# Fitting a minibinder to a RelE/StbE family toxin

The surface this binder covers is built from two helices of the target, the loop between them and a strand near the start of the chain. It mixes hydrophobic side chains with polar and charged ones. The target is an addiction module toxin of the RelE/StbE family from unclassified Erysipelotrichaceae, and the sequence shown may be just one domain of it.

Target sequence: MAYKVVMSESAEYDLEQILNYLTVKLYNPIAATNFVNKLESCFNLLSEQPKIYALSNQEYLNKLGYHKCVIDHYVMLYRINEDKQEIVIMRIFYGKQDYIKYL

The starting binder, a helical miniprotein of 90 residues: MDSERIKEIVKEYVPKILKAKPEDRIKIFDKLKEKVAEEIGDDDSNAALMLRLYLKAYKLAVKHAKSMEQLEEILKMLLETVSRVLAKAQ

Structure prediction before any mutation:
């Protein structure tokens, strides 16, 4: 059974900020297209294989059940809601920055 | 939501944005967003959410495009992305 991918409000905002940077600041439609294509592919894969990406190695995030997916220079954190069969996209961060402070 | 109808809406609006005066492009892009939102209605699917996010991103790209070439690339990418997202949702 496929899981429904749902974006949290924070993840929606994260994505908007990222896309604004790529398109408005960098004027880089190729990078924007590649990121969106990879994001779409990741959503499709997660829908079929929710646990294909490992839990985060960070102790705090691991205990909260956060899985980590890397897309280019971005880290996407998601949780699996088994009761609803949903993948909840929690956050999308640039690089390996100290993203715990933004949670 | 009606995926084919949404694709038709995007295809209709791309030429309108390209032909518009720069100061009018945002209004036309907003109309595109309104039409898509009407078609989505109460749909809370992943596709509906992704469409809203992509249109947000493409609006800002359209708003800040510095050349017709940039604008054409952005709008072509929008149409292609919308088509893939809708095809996978249904």

Every structure and every effect on binding described here comes from computation, not experiment. Each round makes one or more mutations in the binder and compares the result with the parent sequence, the best design up to that point.

## The binder's loop and flanking helices

Is Lys66Ile predicted to be an improvement or a regression? Neither; it performs on par with the starting design, which remains the parent sequence. This binder loop position trades a charge for a hydrophobic side chain, but neither version settles reliably on the target, so there are no contacts to compare.

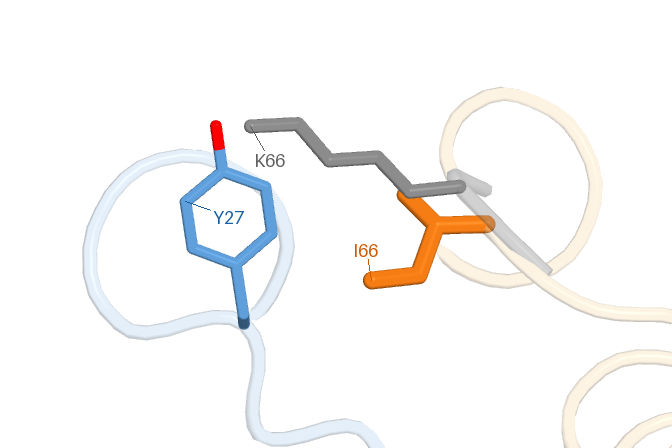
Lys66Ile with target Tyr27; in the close-ups the old side chain is gray, the new one orange and the target's residues blue. In every panel, a dashed line is a polar contact in that particular model; the text follows the consensus of the predictions, so the two can differ.

Should the combination of Leu49Met, Ala57Gly, Met77Phe and Lys88Pro be avoided? Not necessarily; it is predicted to be neutral, and the parent sequence stays. The first two mutations lie in binder helix 3 and the others in helix 4. The binder's placement is still uncertain, so the tie says little about what a formed interface would tolerate.

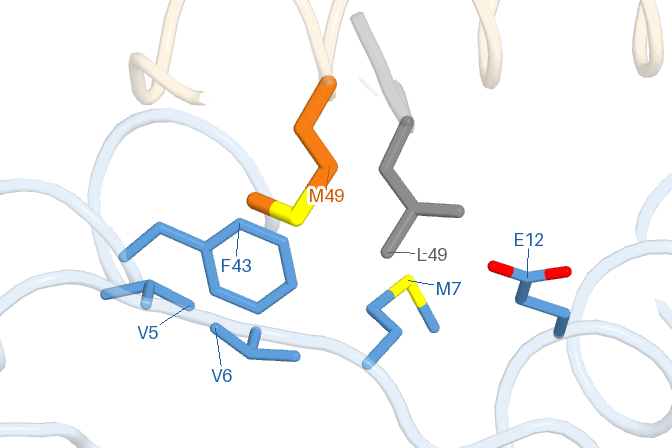
Leu49Met with target Val5, Val6, Met7, Glu12 and Phe43.

## Facing the target's helices

Is the binder predicted to bind better with Leu53Thr and Tyr54Phe? Yes, far better, and this becomes the parent sequence. A well-defined complex appears. In helix 3, Phe54 rests against target Val36 and Glu40, while the smaller Thr53 only grazes Met7 and Leu15. Less bulk may help the helix settle, but the mutations arrive together and neither can take sole credit.

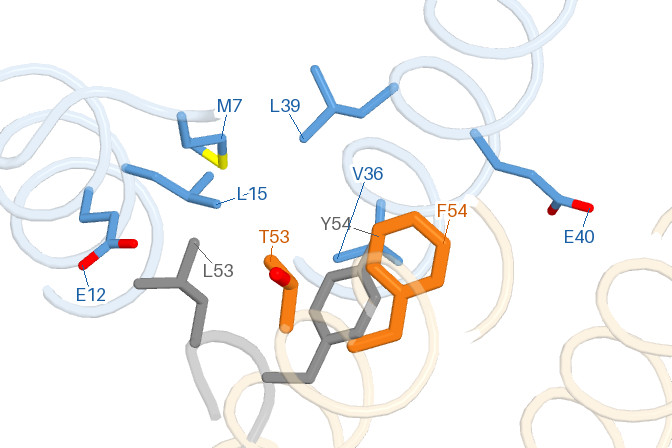
Tyr54Phe and Leu53Thr with target Met7, Glu12, Leu15, Val36, Leu39 and Glu40.

How do Leu60His and Ala61Phe affect predicted binding? Very unfavourably, and both are discarded. Further along helix 3, Leu60 lies against target Leu19, Asn20 and Thr23; histidine hydrogen-bonds to the last two but leaves Leu19. Ala61 makes only glancing contact, whereas phenylalanine reaches Leu19, Thr23, Ala32, Thr33 and Val36. The ring may crowd the site, or the lost leucine packing may matter. Added contacts need not mean a better fit.

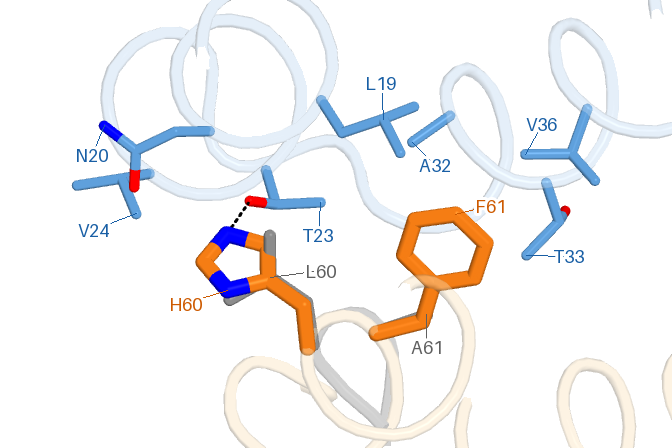
Ala61Phe and Leu60His with target Leu19, Asn20, Thr23, Val24, Ala32, Thr33 and Val36.

Is the Thr53Leu variant predicted to bind less well than the parent sequence? Yes, far less well, so threonine stays. Its light touch on target Met7 and Leu15 gives way to a binder with no dependable placement. Tyr54Phe alone therefore cannot account for the earlier gain.

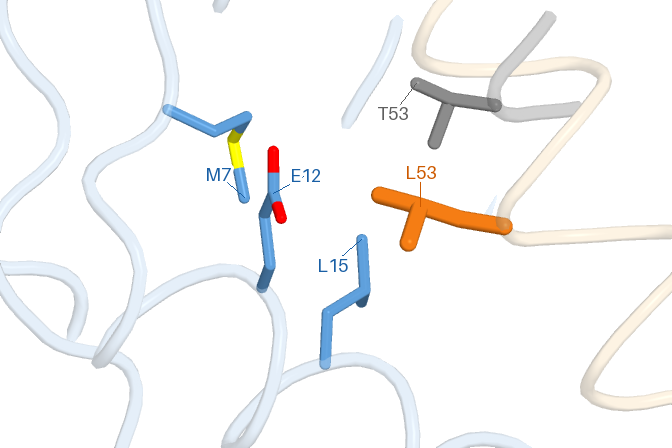
Thr53Leu with target Met7, Glu12 and Leu15.

Do Tyr58Ala, Glu73Val, Met77Phe and Val85Ala together make a predicted improvement or a regression? A regression, and the set is dropped. Shortening Tyr58 in helix 3 removes its contact with target Thr33. In helix 4, position 73 moves from target Ile30 to Thr23, Tyr27 and Pro29, position 77 moves from Thr33 and Asn34 to a patch including Leu19 and Val36, and position 85 loosens its hold on Glu40. The binder shifts, and its Asn46 trades hydrogen bonds to the backbone of target Tyr3 and Val5 for ones to Phe43 and Asn44. The new hydrophobic contacts apparently come with a poorer placement.

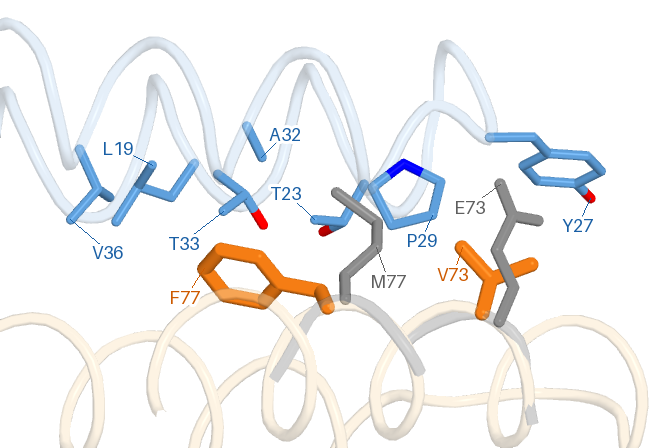
Met77Phe and Glu73Val, with the old binder laid onto the new pose, beside target Leu19, Thr23, Tyr27, Pro29, Ala32, Thr33 and Val36.

Should His64Tyr be avoided? No, it boosts predicted binding and joins the parent sequence. Late in helix 3, histidine touches target Val24, and tyrosine covers Thr23 as well. The larger ring plausibly buries more of these small side chains. Binder Met50, Thr53 and Phe54 also gain packing on target Glu40, Val36 and Asn37 respectively, while binder Arg84 and Val85 lose theirs on Glu40.

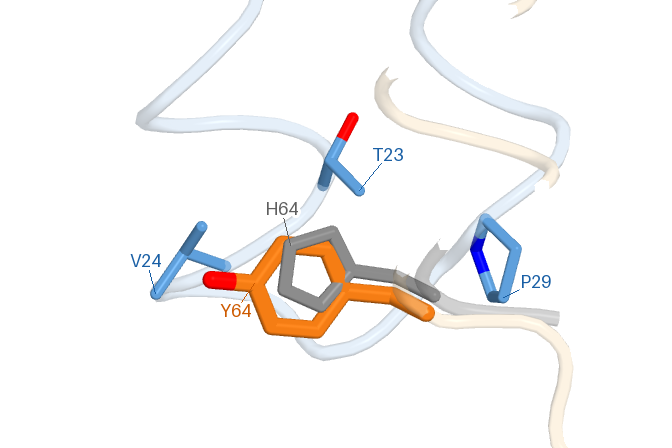
His64Tyr with target Thr23, Val24 and Pro29.

With Tyr64 in place, is the binder predicted to bind better with Thr53Leu? No, far worse, and threonine is kept. Thr53 sits against target Val36, but leucine ends up on the acidic Glu12 and Glu16, poor partners for a hydrocarbon. The binder shifts, losing the salt bridge from its Asp44 to target Lys4 and the hydrogen bond from its Asn46 to the Tyr3 backbone.

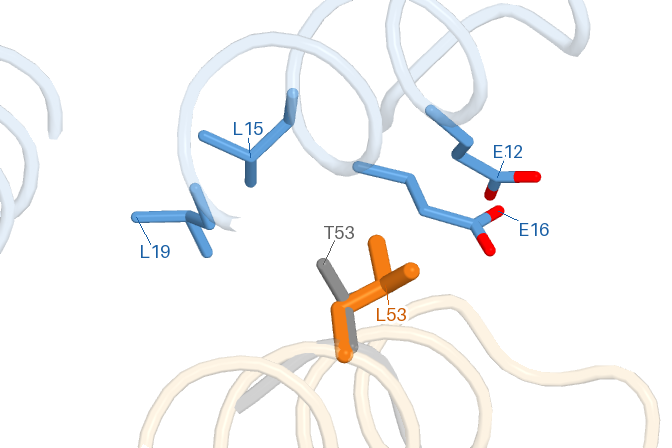
Thr53Leu, with the old binder laid onto the new pose, beside target Glu12, Leu15, Glu16 and Leu19.

What is the predicted effect of combining Ala48Ser, Thr53Leu, Phe54Tyr and Ser83Asp? Favourable: binding improves, and all four enter the parent sequence. Leu53 now nestles against target Met7 and Leu15. Tyr54 keeps phenylalanine's packing on Val36, Asn37 and Glu40, and its hydroxyl allows hydrogen bonds to the last two. Binder Arg52 replaces Lys56 in pairing with target Glu12.

Those hydrogen bonds may hold the helix where leucine fits. Yet the starting design also has Leu53 and Tyr54 and finds no settled position, so the pair needs support from elsewhere. Positions 48 and 83, in helices 3 and 4, make no lasting contact before or after, leaving any contribution from them unexplained.

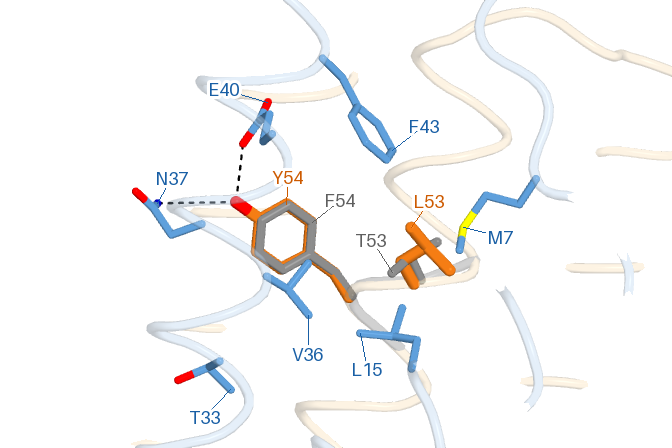
Phe54Tyr and Thr53Leu with target Met7, Leu15, Thr33, Val36, Asn37, Glu40 and Phe43.

## The middle of helix 3 and the strand edge

Is a variant with Asp44Pro and Ala57Trp predicted to bind less well? Yes, far less well, and it is set aside. Proline in the loop before helix 3 still touches target Lys4 but cannot form aspartate's salt bridge. Ala57 fits against target Ala32, Thr33 and Val36; tryptophan spreads over Leu19, Thr23, Pro29 and Ala32 and hydrogen-bonds to Thr33. Binder Asn46 loses its bond to the Tyr3 backbone, and Leu49 leaves target Met7. The bulky ring may wedge the helix out of place, though a stiffer loop could also contribute.

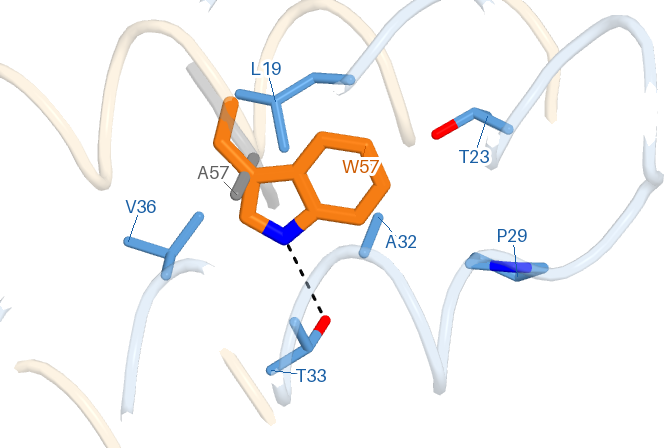
Ala57Trp with target Leu19, Thr23, Pro29, Ala32, Thr33 and Val36.

Are Met50Tyr and Arg52His a predicted improvement or a regression? Neither; the parent sequence performs about as well and is retained. Early in helix 3, Tyr50 keeps methionine's contacts with target Glu40 and Phe43 and adds hydrogen bonds to Asn44. His52 gives up arginine's salt bridge to Glu12. The changes may cancel, or each may matter little.

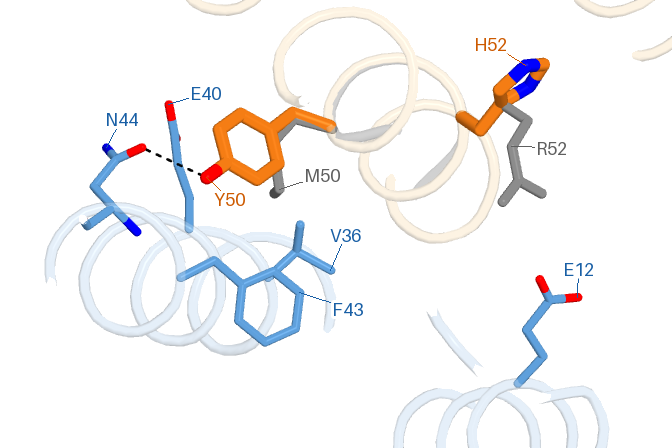
Met50Tyr and Arg52His with target Glu12, Val36, Glu40, Phe43 and Asn44.

Should the set Asp44Met, Arg52Glu, Ala57Gly and Arg84Gln be avoided? Yes, predicted binding drops sharply, and the parent sequence stands. Binder positions 44, 52 and 84 lose their salt bridges to target Lys4, Glu12 and Glu40 respectively, and Glu52 brings negative charge toward an acidic patch. Gly57 only brushes target Leu19, Thr33 and Val36, and glycine tends to destabilise helices. The cost cannot be assigned to any one mutation.

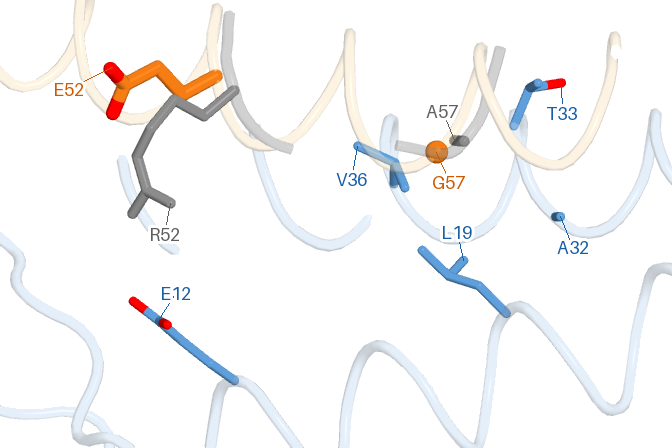
Ala57Gly and Arg52Glu with target Glu12, Leu19, Ala32, Thr33 and Val36.

Is the binder predicted to bind better with Asn46Tyr and Tyr54Glu? No, far worse, and neither is kept. At the start of helix 3, Asn46 hydrogen-bonds to target Ser47 and the backbone of Tyr3 and Val5; tyrosine turns instead to Glu40, Phe43 and Asn44. Glu54 still touches target Val36, but loses the hydrogen bonds to Asn37 and Glu40 and sets its negative charge near Glu40. Both the lost strand anchor and the repulsion are plausible causes.

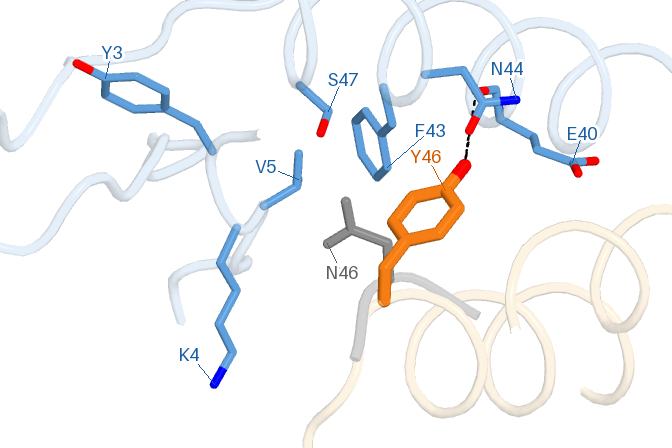
Asn46Tyr with target Tyr3, Lys4, Val5, Glu40, Phe43, Asn44 and Ser47.

What does Tyr54Met do to predicted binding? Binding suffers badly, so tyrosine stays. The complex is no longer modelled with confidence. Flexible methionine offers neither a flat ring for target Val36 nor a hydroxyl for Asn37 and Glu40. Since phenylalanine supports a defined complex alongside Thr53, the ring itself probably matters.

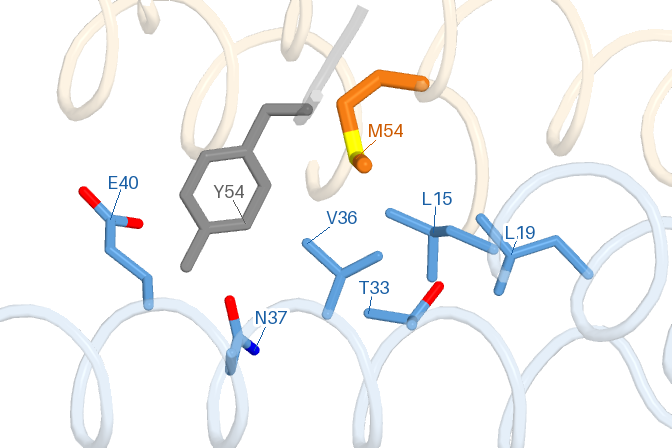
Tyr54Met with target Leu15, Leu19, Thr33, Val36, Asn37 and Glu40.

## The hydrophobic patch and its charged rim

Is a variant with Asp44Phe and Leu53Val predicted to bind less well? No, about as well, and the parent sequence is unchanged. Phe44 hardly reaches target Lys4, while Val53 keeps Leu15 and exchanges Met7 for Val36. The salt bridges from binder Asp44, Arg52 and Lys56 disappear, suggesting that these rim interactions count for little while the hydrophobic patch stays covered.

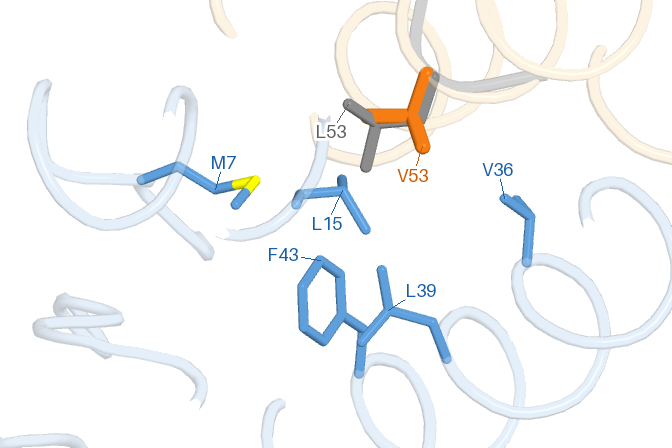
Leu53Val with target Met7, Leu15, Val36, Leu39 and Phe43.

Is Asp44Val a predicted improvement or a regression? Neither; it performs on par, and aspartate remains. Valine touches target Lys4 without a salt bridge, perhaps at little cost because water competes for charges at the edge. Losing this bridge alone is thus unlikely to explain the large drops in the rounds with Pro44 and Met44.

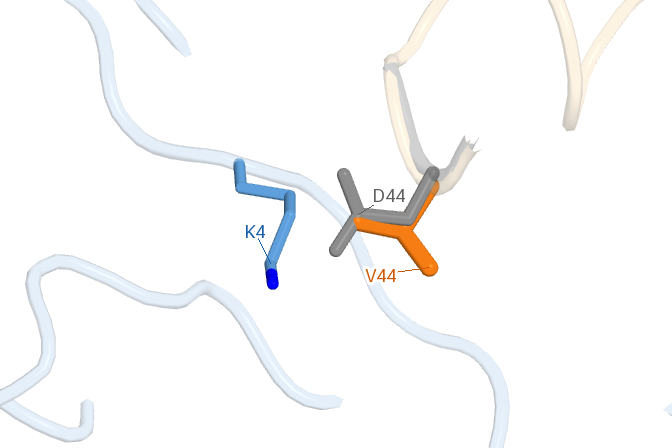
Asp44Val with target Lys4.

Should Leu60Ile be avoided? Not necessarily; it is predicted to be neutral and is not carried forward. Isoleucine preserves leucine's packing on target Leu19 and Thr23 and adds Asn20 and Ala32. Similar size and hydrophobicity probably make the two interchangeable here.

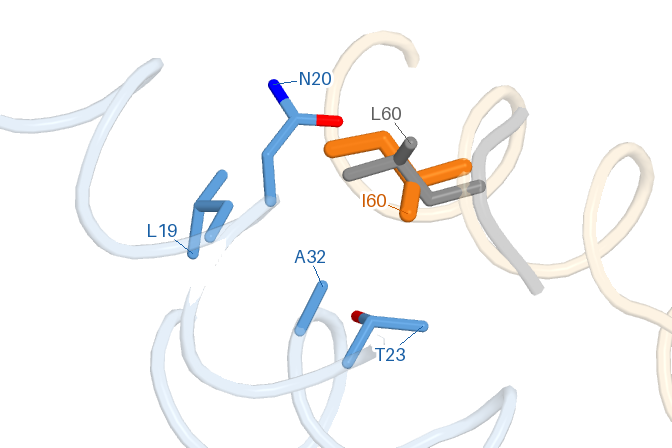
Leu60Ile with target Leu19, Asn20, Thr23 and Ala32.

Is the binder predicted to bind better with Arg52Tyr and Arg84Lys? No, about the same, so the parent sequence holds. Tyr52 loses the salt bridge to target Glu12 and finds no stable partner, much like histidine earlier. In helix 4, Lys84 preserves the positive charge and the salt bridge to target Glu40, adding a hydrogen bond to Asn37.

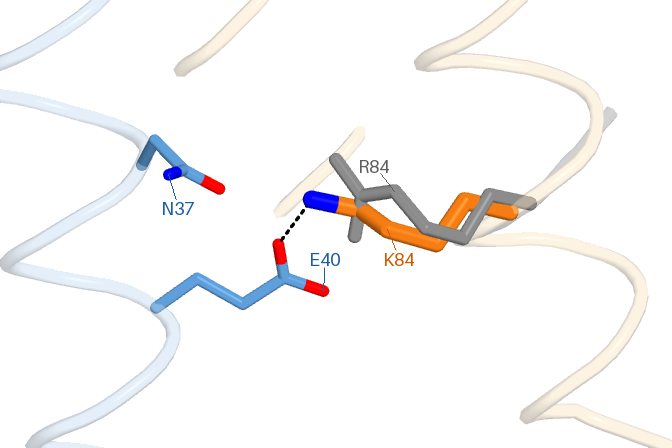
Arg84Lys with target Asn37 and Glu40.

## The whole interface

The best design overall comes from the round that combines Ala48Ser, Thr53Leu, Phe54Tyr and Ser83Asp: MDSERIKEIVKEYVPKILKAKPEDRIKIFDKLKEKVAEEIGDDDSNASLMLRLYLKAYKLAVKYAKSMEQLEEILKMLLETVDRVLAKAQ

It has a confidently modelled interface and is predicted to bind far better than the start. Because positions 53 and 54 return to their original residues, it differs only by Ala48Ser, His64Tyr and Ser83Asp. Of these, only Tyr64 steadily touches the target, so the contacts do not fully explain the gain.

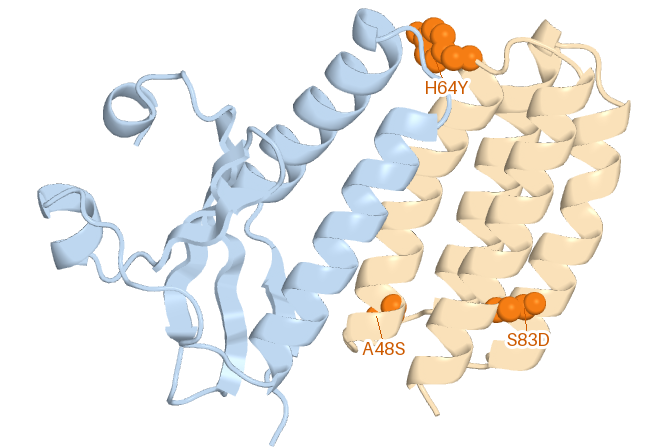
The whole final complex, with the target pale blue, the binder pale orange and the side chains that differ from the start as orange spheres.

The predictions favor an interface carried by binder helix 3. Position 54 wants an aromatic ring against target Val36, with tyrosine also bonding to Asn37 and Glu40. Tyrosine at 64 covers target Thr23 and Val24. Leucine or isoleucine suits position 60 over target Leu19, and alanine suits the close approach of position 57 to Ala32, Thr33 and Val36. Position 53 takes leucine or valine against target Leu15 in the final background, but threonine fares far better than leucine alongside Phe54.

Around this centre, the favored model has binder Asn46 bonding to the target's strand-edge backbone, and Leu49 and Met50 covering target Phe43. Binder Lys66 and helix 4 cover the region around target Pro29 and Ile30. The salt bridges from positions 44, 52 and 56 appear dispensable, while arginine or lysine at 84 can pair with target Glu40.

The predictions argue most directly against methionine at 54, and against leucine at 53 without supporting changes. Other warnings rest on combined mutations: large rings at 46, 57 or 61, glycine at 57, histidine at 60, negative charge facing target Glu12 or Glu40, and reshaping the face around 58, 73 and 77 so that the binder slides out of position.